Target, bacterial gluconokinase: MQKNIFYIMGVSGCGKSTVGKLLAEELNFPFFDGDDYHPAENLEKMASGKALTDKDRMGWLKTLNHLAQQYVDSGAVIACSALKRSYRDLLRYDLKEQSTFVYLKGSFSEIQARLEQRKGHFMPTALLKSQFDALEIPTDAITVAIEMKPEEIVAKILSSIA

Starting design, a 93-residue minibinder: QKTFLERIMEKLRRELPSLAAEPLAQALNAALLFMELGSDDYSILKGLRRLFRILYEEARERGADPAVIESYRRIYEFFSREVAEYEAEERRQ

The two are predicted to dock like this:
């Protein structure tokens, strides 16, 4: 099986965990939430009110790549926003054709509407804009629209790799 | 009306009314920065649980003020319950 590592990417509110867990279930692969792998020092920096630098993120992303390497023969689905090409390059390092990015695509207004149903007003909107500003749209990912139901999204992903 | 973060922080203050100020600020800081990273609600709860376990252990090792150590322990337990409640809700689907 050539494609054993799946990274589910997209901005906050796009459904990375929902889609990722369903895909993992269909493939009989484990699912990993990339946010579970932040180094302790990164968490402490965040608690102090300091944003993570690119160097801090690289350590985290290399940890996720190492995790993926451990599962390259058996398979895994990993959720990670992976908004920049440089982040995706770290995640796929030495995995070449064995890894696939799945981009959960939603417009700003669609994602904003989802977040407003759960969150209210000011805070999610400002942070969502910064994520869209940071997003470098992938050209080499399986792109699926979040308007589809999660089960339909997973079916489309599976058909794209058949 | 209220964001996920606003609800969690209100619940934290309501259930733990005697927290030291620094641990409470740390919870708010970390939650905001997880949101900036694009983390979902479940990931934020798990990240906060893990953070406060680390802070509790470190404060104990350095012999910090007992009130601060106790605040870290109670916040860790609070987020542990929040994670468990979230997971139980997901199982009910």
């Amino acid at each position: 099986m050539q494609k054993n590592i799946f990274y589910i990417m997209g901005v906050s509110g796009c459904g990375k965990s929902t889609v990722g867990k369903l895909l993992a279930e269909e493939l009989n692969f484990p699912f990993f939430d990339g946010d579970d792998y932040h180094p302790a020092e990164n968490l402490e920096k965040m608690a102090s009110g300091k944003a993570l630098t690119d160097k801090d993120r690289m350590g985290w992303l290399k940890t996720l790549n190492h995790l993926a390497q451990q599962y390259v023969d058996s398979g895994a689905v990993i959720a990670c926003s992976a908004l920049k090409r440089s982040y995706r390059d770290l995640l796929r390092y030495d995995l070449k054709e064995q890894s696939t990015f799945v981009y959960l695509k939603g417009s700003f207004s669609e994602i904003q509407a989802r977040l407003e149903q759960r969150k209210g007003h000011f805070m999610p909107t400002a942070l969502l804009k910064s994520q869209f500003d940071a997003l470098e749209i992938p050209t080499d990912a399986i792109t699926v629209a979040i308007e589809m139901k999660p089960e339909e999204i997973v079916a489309k992903i599976l058909s794209s790799i058949a | 009306q209220k964001t996920f973060l606003e609800r969690i922080m209100e619940k934290l203050r309501r259930e733990l009314p005697s927290l030291a100020a620094e641990p409470l600020a740390q919870a708010l800081n970390a939650a905001l920065l997880f949101m900036e990273l694009g983390s979902d609600d479940y990931s934020i709860l798990k990240g906060l649980r893990r953070l406060f376990r680390i802070l509790y252990e470190e404060a104990r090792e350095r012999g910090a003020d007992p009130a601060v150590i106790e605040s870290y322990r109670r916040i860790y337990e609070f987020f542990s319950r929040e994670v468990a409640e979230y997971e139980a809700e997901e199982r009910r689907q």

The site centred on a target stretch running from Asp33 to Arg57, with acidic side chains near greasy ones such as Leu43, Met46 and Ala47. Target residues around Lys119 to Gln131 formed another edge. The binder met this surface mainly with its second and third helices. All structures and binding effects here were computed, and none was measured.

## Variant 1: F4E/Q26F/N29V

With F4E/Q26F/N29V, predicted binding weakened sharply, and the starting sequence remained the working design. Binder Phe4 had rested against target Lys119, and Gln26 and Asn29 against target Ala47. Valine could not replace Asn29's hydrogen bond to the Ala47 backbone, a possible cause, but the variant could not be placed reliably and no change was isolated.

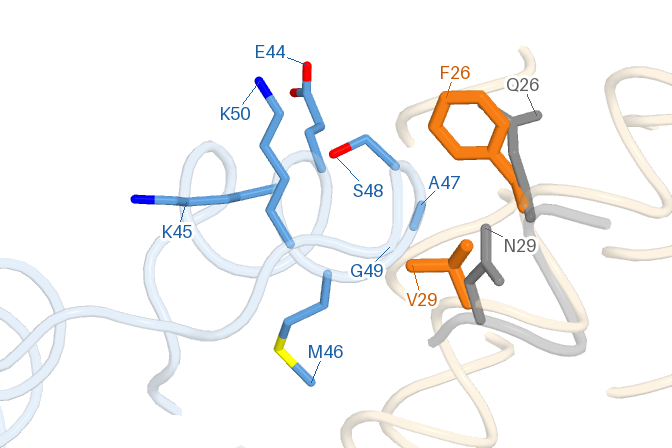
N29V and Q26F overlaid on the earlier pose near target Ala47 and Gly49, with old side chains gray, new ones orange and target residues blue. These views use one predicted model apiece and draw its polar contacts as dashes; the description keeps to bonds found in a majority of the models.

## Variant 2: I54A

The I54A variant was predicted to bind less strongly than the working design and was dropped. Binder Ile54, in helix 3, had lain against target Ala40 and Glu44, whereas alanine only grazed Glu44. A new hydrogen bond from binder Arg50 to the target's Asp36 backbone apparently did not repay the lost packing.

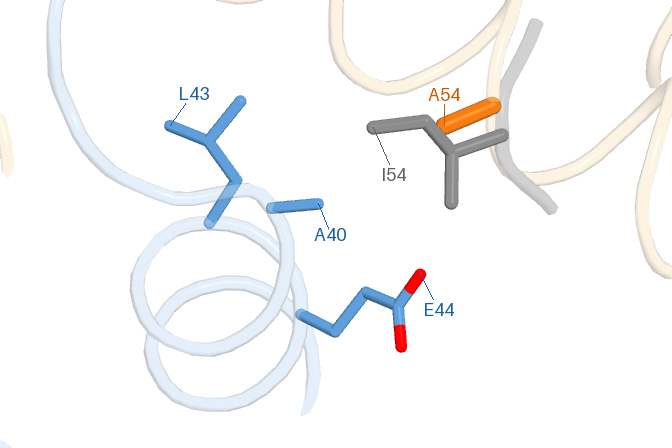
I54A beside target Ala40, Leu43 and Glu44.

## Variant 3: L37R/L51A

Carrying L37R/L51A, the binder was expected to attach far less firmly, so neither change was kept. Binder Leu37 had contacted target Met46 and Leu52, while Leu51 covered target Leu43, Glu44 and Ala47. No dependable pose emerged. Arginine may have been repelled by target Arg57, or alanine may have left a hollow.

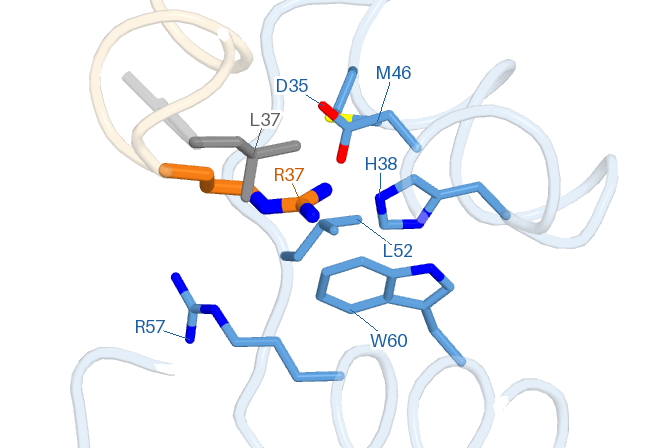
L37R near target Met46, Leu52 and Arg57.

## Variant 4: Y42D

With Y42D, computed binding held steady, and Tyr42 stayed. This helix 3 tyrosine had only brushed target Lys21. Aspartate sat near the like charge of target Asp33, while binder Gln1 gained contact with target Phe122. Position 42 seemed to contribute little.

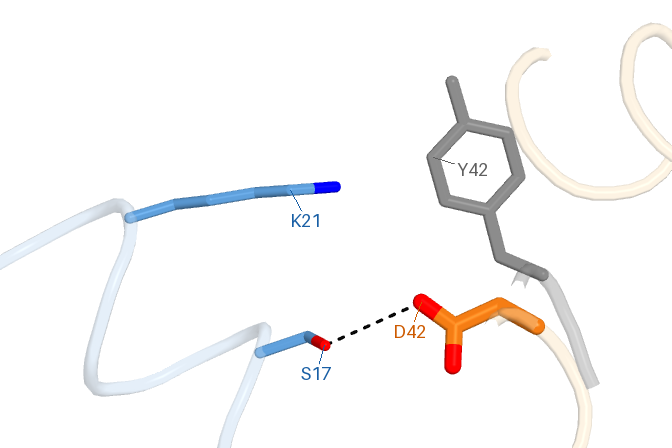
Y42D with target Ser17 and Lys21.

## Variant 5: M35Q/Y86H

The M35Q/Y86H variant was predicted to bind more strongly and became the working design. Binder Gln35, in helix 2, kept methionine's contact with target Leu127 but lost the backbone hydrogen bond to target Gln131. Position 86, in helix 4, had no lasting target contact before or after. The contacts did not explain the gain.

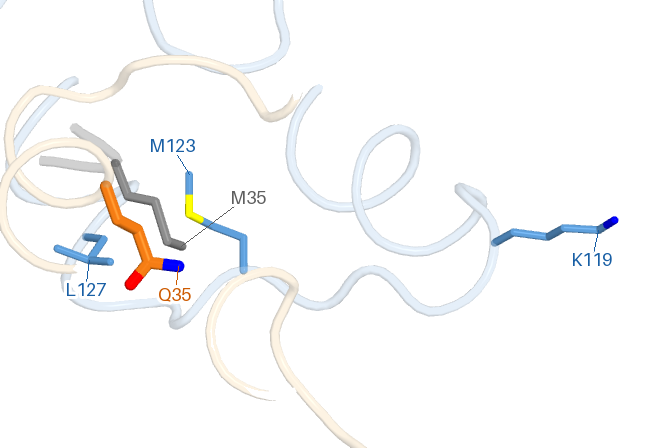
M35Q near target Lys119, Met123 and Leu127.

## Variant 6: F34M

Carrying F34M, the binder was expected to attach about as firmly, and Phe34 was retained. The ring had touched target Leu43 and Met46. Methionine reached only Met46, while binder Ala30 gained contact with target Ala47. Another sizeable hydrophobic side chain thus appeared adequate here.

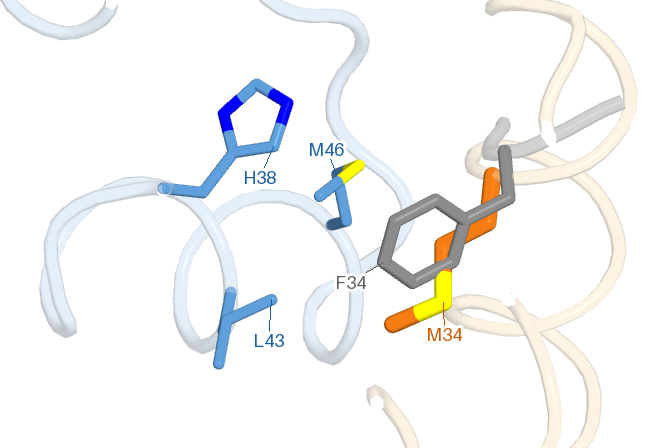
F34M beside target His38, Leu43 and Met46.

## Variant 7: D41E

With D41E, modelled binding was essentially unchanged, and the change was not adopted. At the start of binder helix 3, either acid lay against target His121 and hydrogen-bonded to it, so the extra methylene seemed to matter little.

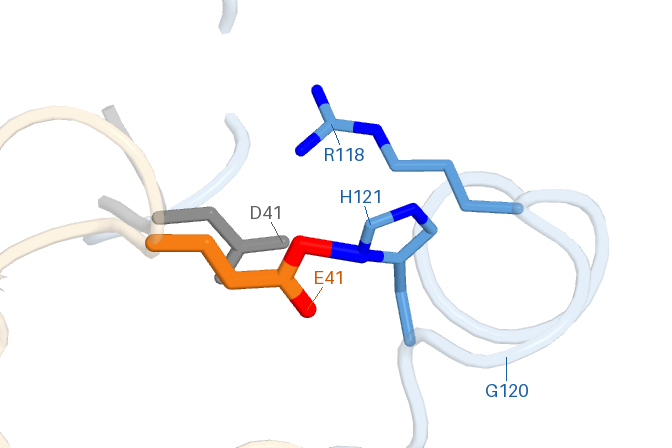
D41E near target Arg118, Gly120 and His121.

## Variant 8: L37P/D41E/E58V

The L37P/D41E/E58V variant was predicted to bind far less strongly and was discarded. Binder Leu37 had touched target Met46, and Glu58 had sat near the like charge of target Glu44. The new pose was too uncertain to interpret. Since D41E alone had been neutral, suspicion fell on the other changes, especially proline, which could have distorted the end of helix 2.

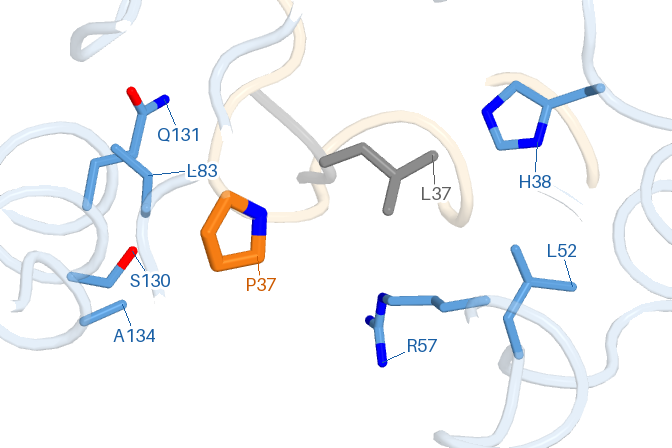
L37P near target His38, Leu52 and Arg57.

## Variant 9: G47M

Carrying G47M, the binder was expected to attach more firmly, and this became the working design. Binder Gly47 had scarcely reached target Leu43. Methionine extended to target Asp35, His38 and Leu43, and binder Ala30 gained contact with target Ala47. The flexible side chain probably filled empty space, and replacing glycine may also have steadied helix 3.

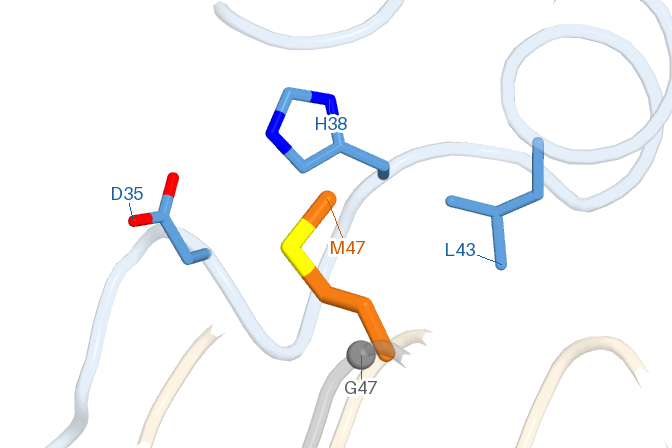
G47M among target Asp35, His38 and Leu43.

## Variant 10: E36D/D41E/K46Y

With E36D/D41E/K46Y, predicted binding weakened, and the set was rejected. Binder position 36 remained marginal near target Leu127, Glu41 added a salt bridge to target Arg118, and nearby backbone hydrogen bonds rearranged. Binder Tyr46, however, lost lysine's salt bridges to target Asp33 and Asp36. Leaving those acids unpartnered was the likeliest cost.

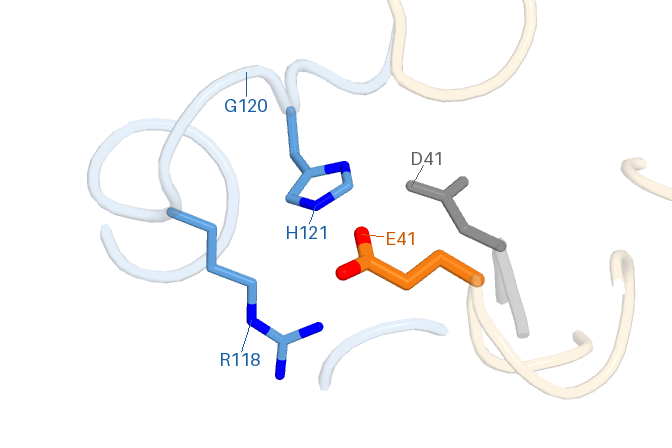
D41E with target Arg118, Gly120 and His121.

## Variant 11: Q1A/D40S/L51H

The Q1A/D40S/L51H variant was predicted to bind far less strongly and was set aside, with no trustworthy pose. Binder Gln1 had touched target Phe122, and Asp40 had skimmed target Ser17. Leu51 had been more closely engaged, so putting polar histidine against target Leu43 and Ala47 was a plausible but unproven cause.

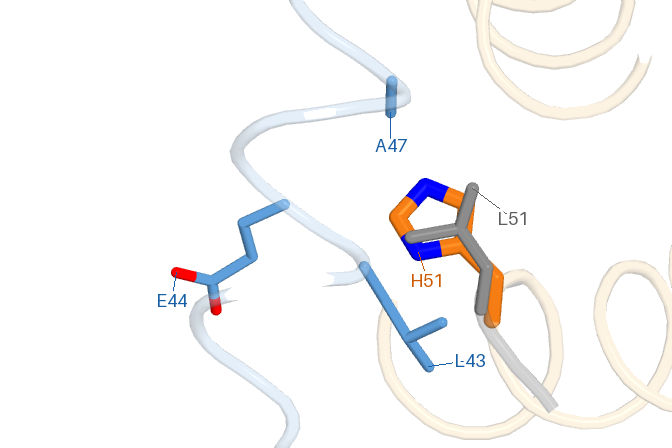
L51H facing target Leu43, Glu44 and Ala47.

## Variant 12: N29Y/K46Y

Carrying N29Y/K46Y, the binder was expected to attach less firmly, and the working design stood. Binder Tyr29 spread over target Ala47, Ser48 and Gly49 but gave up asparagine's hydrogen bond to the backbone. Tyr46 again forfeited the salt bridges. Either loss could have outweighed new hydrogen bonds from binder Asp40 to target Ser12 and Gly13.

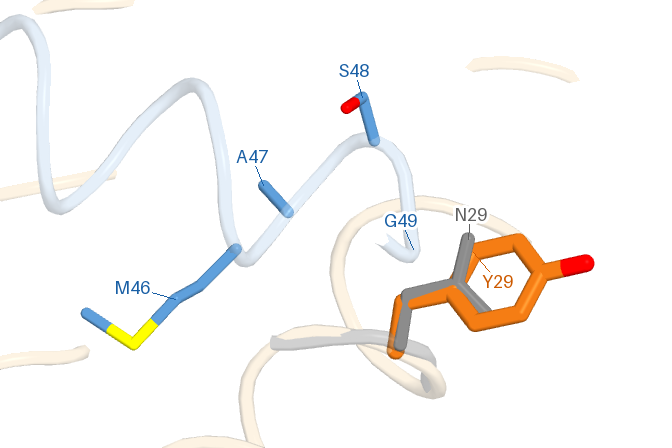
N29Y along target Met46 to Gly49.

## Variant 13: D41S/R50P/L51A

With D41S/R50P/L51A, computed binding fell steeply, and none was kept. Binder Ser41 lost target His121, Pro50 lacked arginine's hydrogen bond to the target's His38 backbone, and Ala51 made only glancing contact with target Leu43 and Ala47. The binder shifted, pulling Gln26 and Asn29 off target Ala47. Proline may also have kinked helix 3.

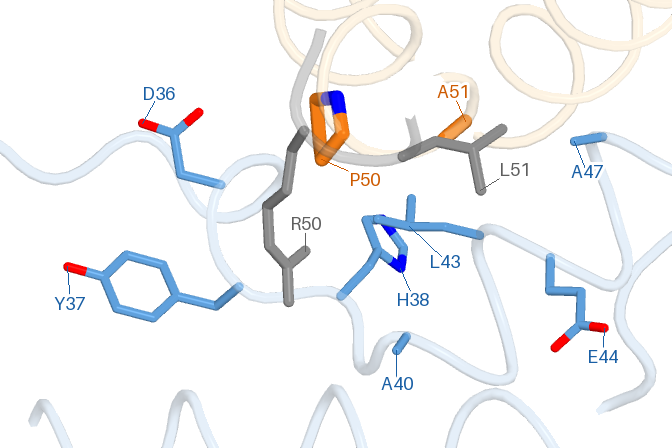
R50P and L51A near target His38, Leu43, Glu44 and Ala47.

## Variant 14: K46R

The K46R variant was predicted to bind about as strongly as the working design, which kept its lysine. Binder Arg46 preserved the salt bridges to target Asp33 and Asp36 and also lay against Asp33. Together with the tyrosine variants, this suggested that positive charge mattered more than shape.

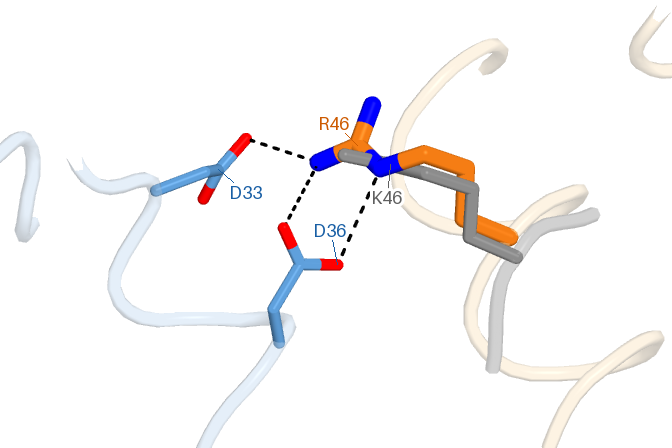
K46R with target Asp33 and Asp36.

## Variant 15: L32Q/L37E/D41E

Carrying L32Q/L37E/D41E, the binder was expected to attach more firmly, and all three changes were kept. Binder position 32 stayed clear of the target, and Glu41 preserved the contact with target His121. Binder Glu37 traded leucine's contact with target Met46 for one with Leu52 and a salt bridge to Arg57. That charge pairing was the most plausible source of the gain, although L37E was never tested alone.

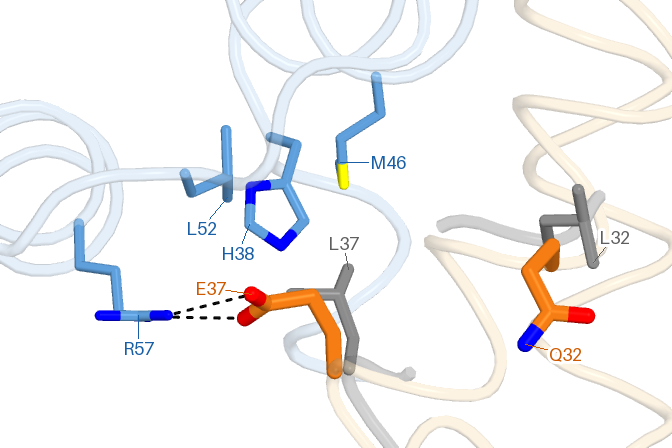
L37E and L32Q, with target His38, Met46, Leu52 and Arg57.

## The resulting design

The best design carried L32Q/M35Q/L37E/D41E/G47M/Y86H. It had a confidently modelled interface and was predicted to bind far better than the start.

Its sequence: QKTFLERIMEKLRRELPSLAAEPLAQALNAAQLFQEEGSDEYSILKMLRRLFRILYEEARERGADPAVIESYRRIYEFFSREVAEHEAEERRQ

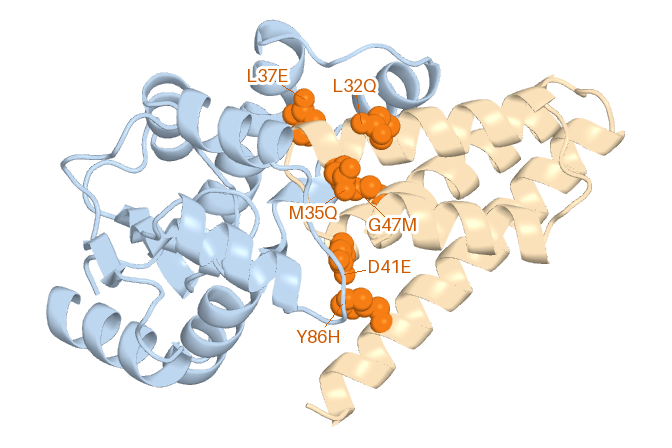
The final complex, with the target pale blue, the binder pale orange and the changed side chains as orange spheres.

The predictions favored substantial hydrophobic side chains at binder positions 34, 47, 51 and 54, covering the target surface around Ala40, Leu43, Met46 and Ala47. Around that patch, they favored matched polar partners: lysine or arginine at 46 for target Asp33 and Asp36, glutamate at 37 for target Arg57, and either acid at 41 for target His121. Binder Asn29 and Arg50, which hydrogen-bonded to the target backbone, also appeared worth keeping.

The predictions disfavored shrinking Ile54 to alanine. On the less certain evidence of combined changes, they also argued against alanine or histidine at 51, tyrosine at 46, arginine at 37, and proline at 37 or 50.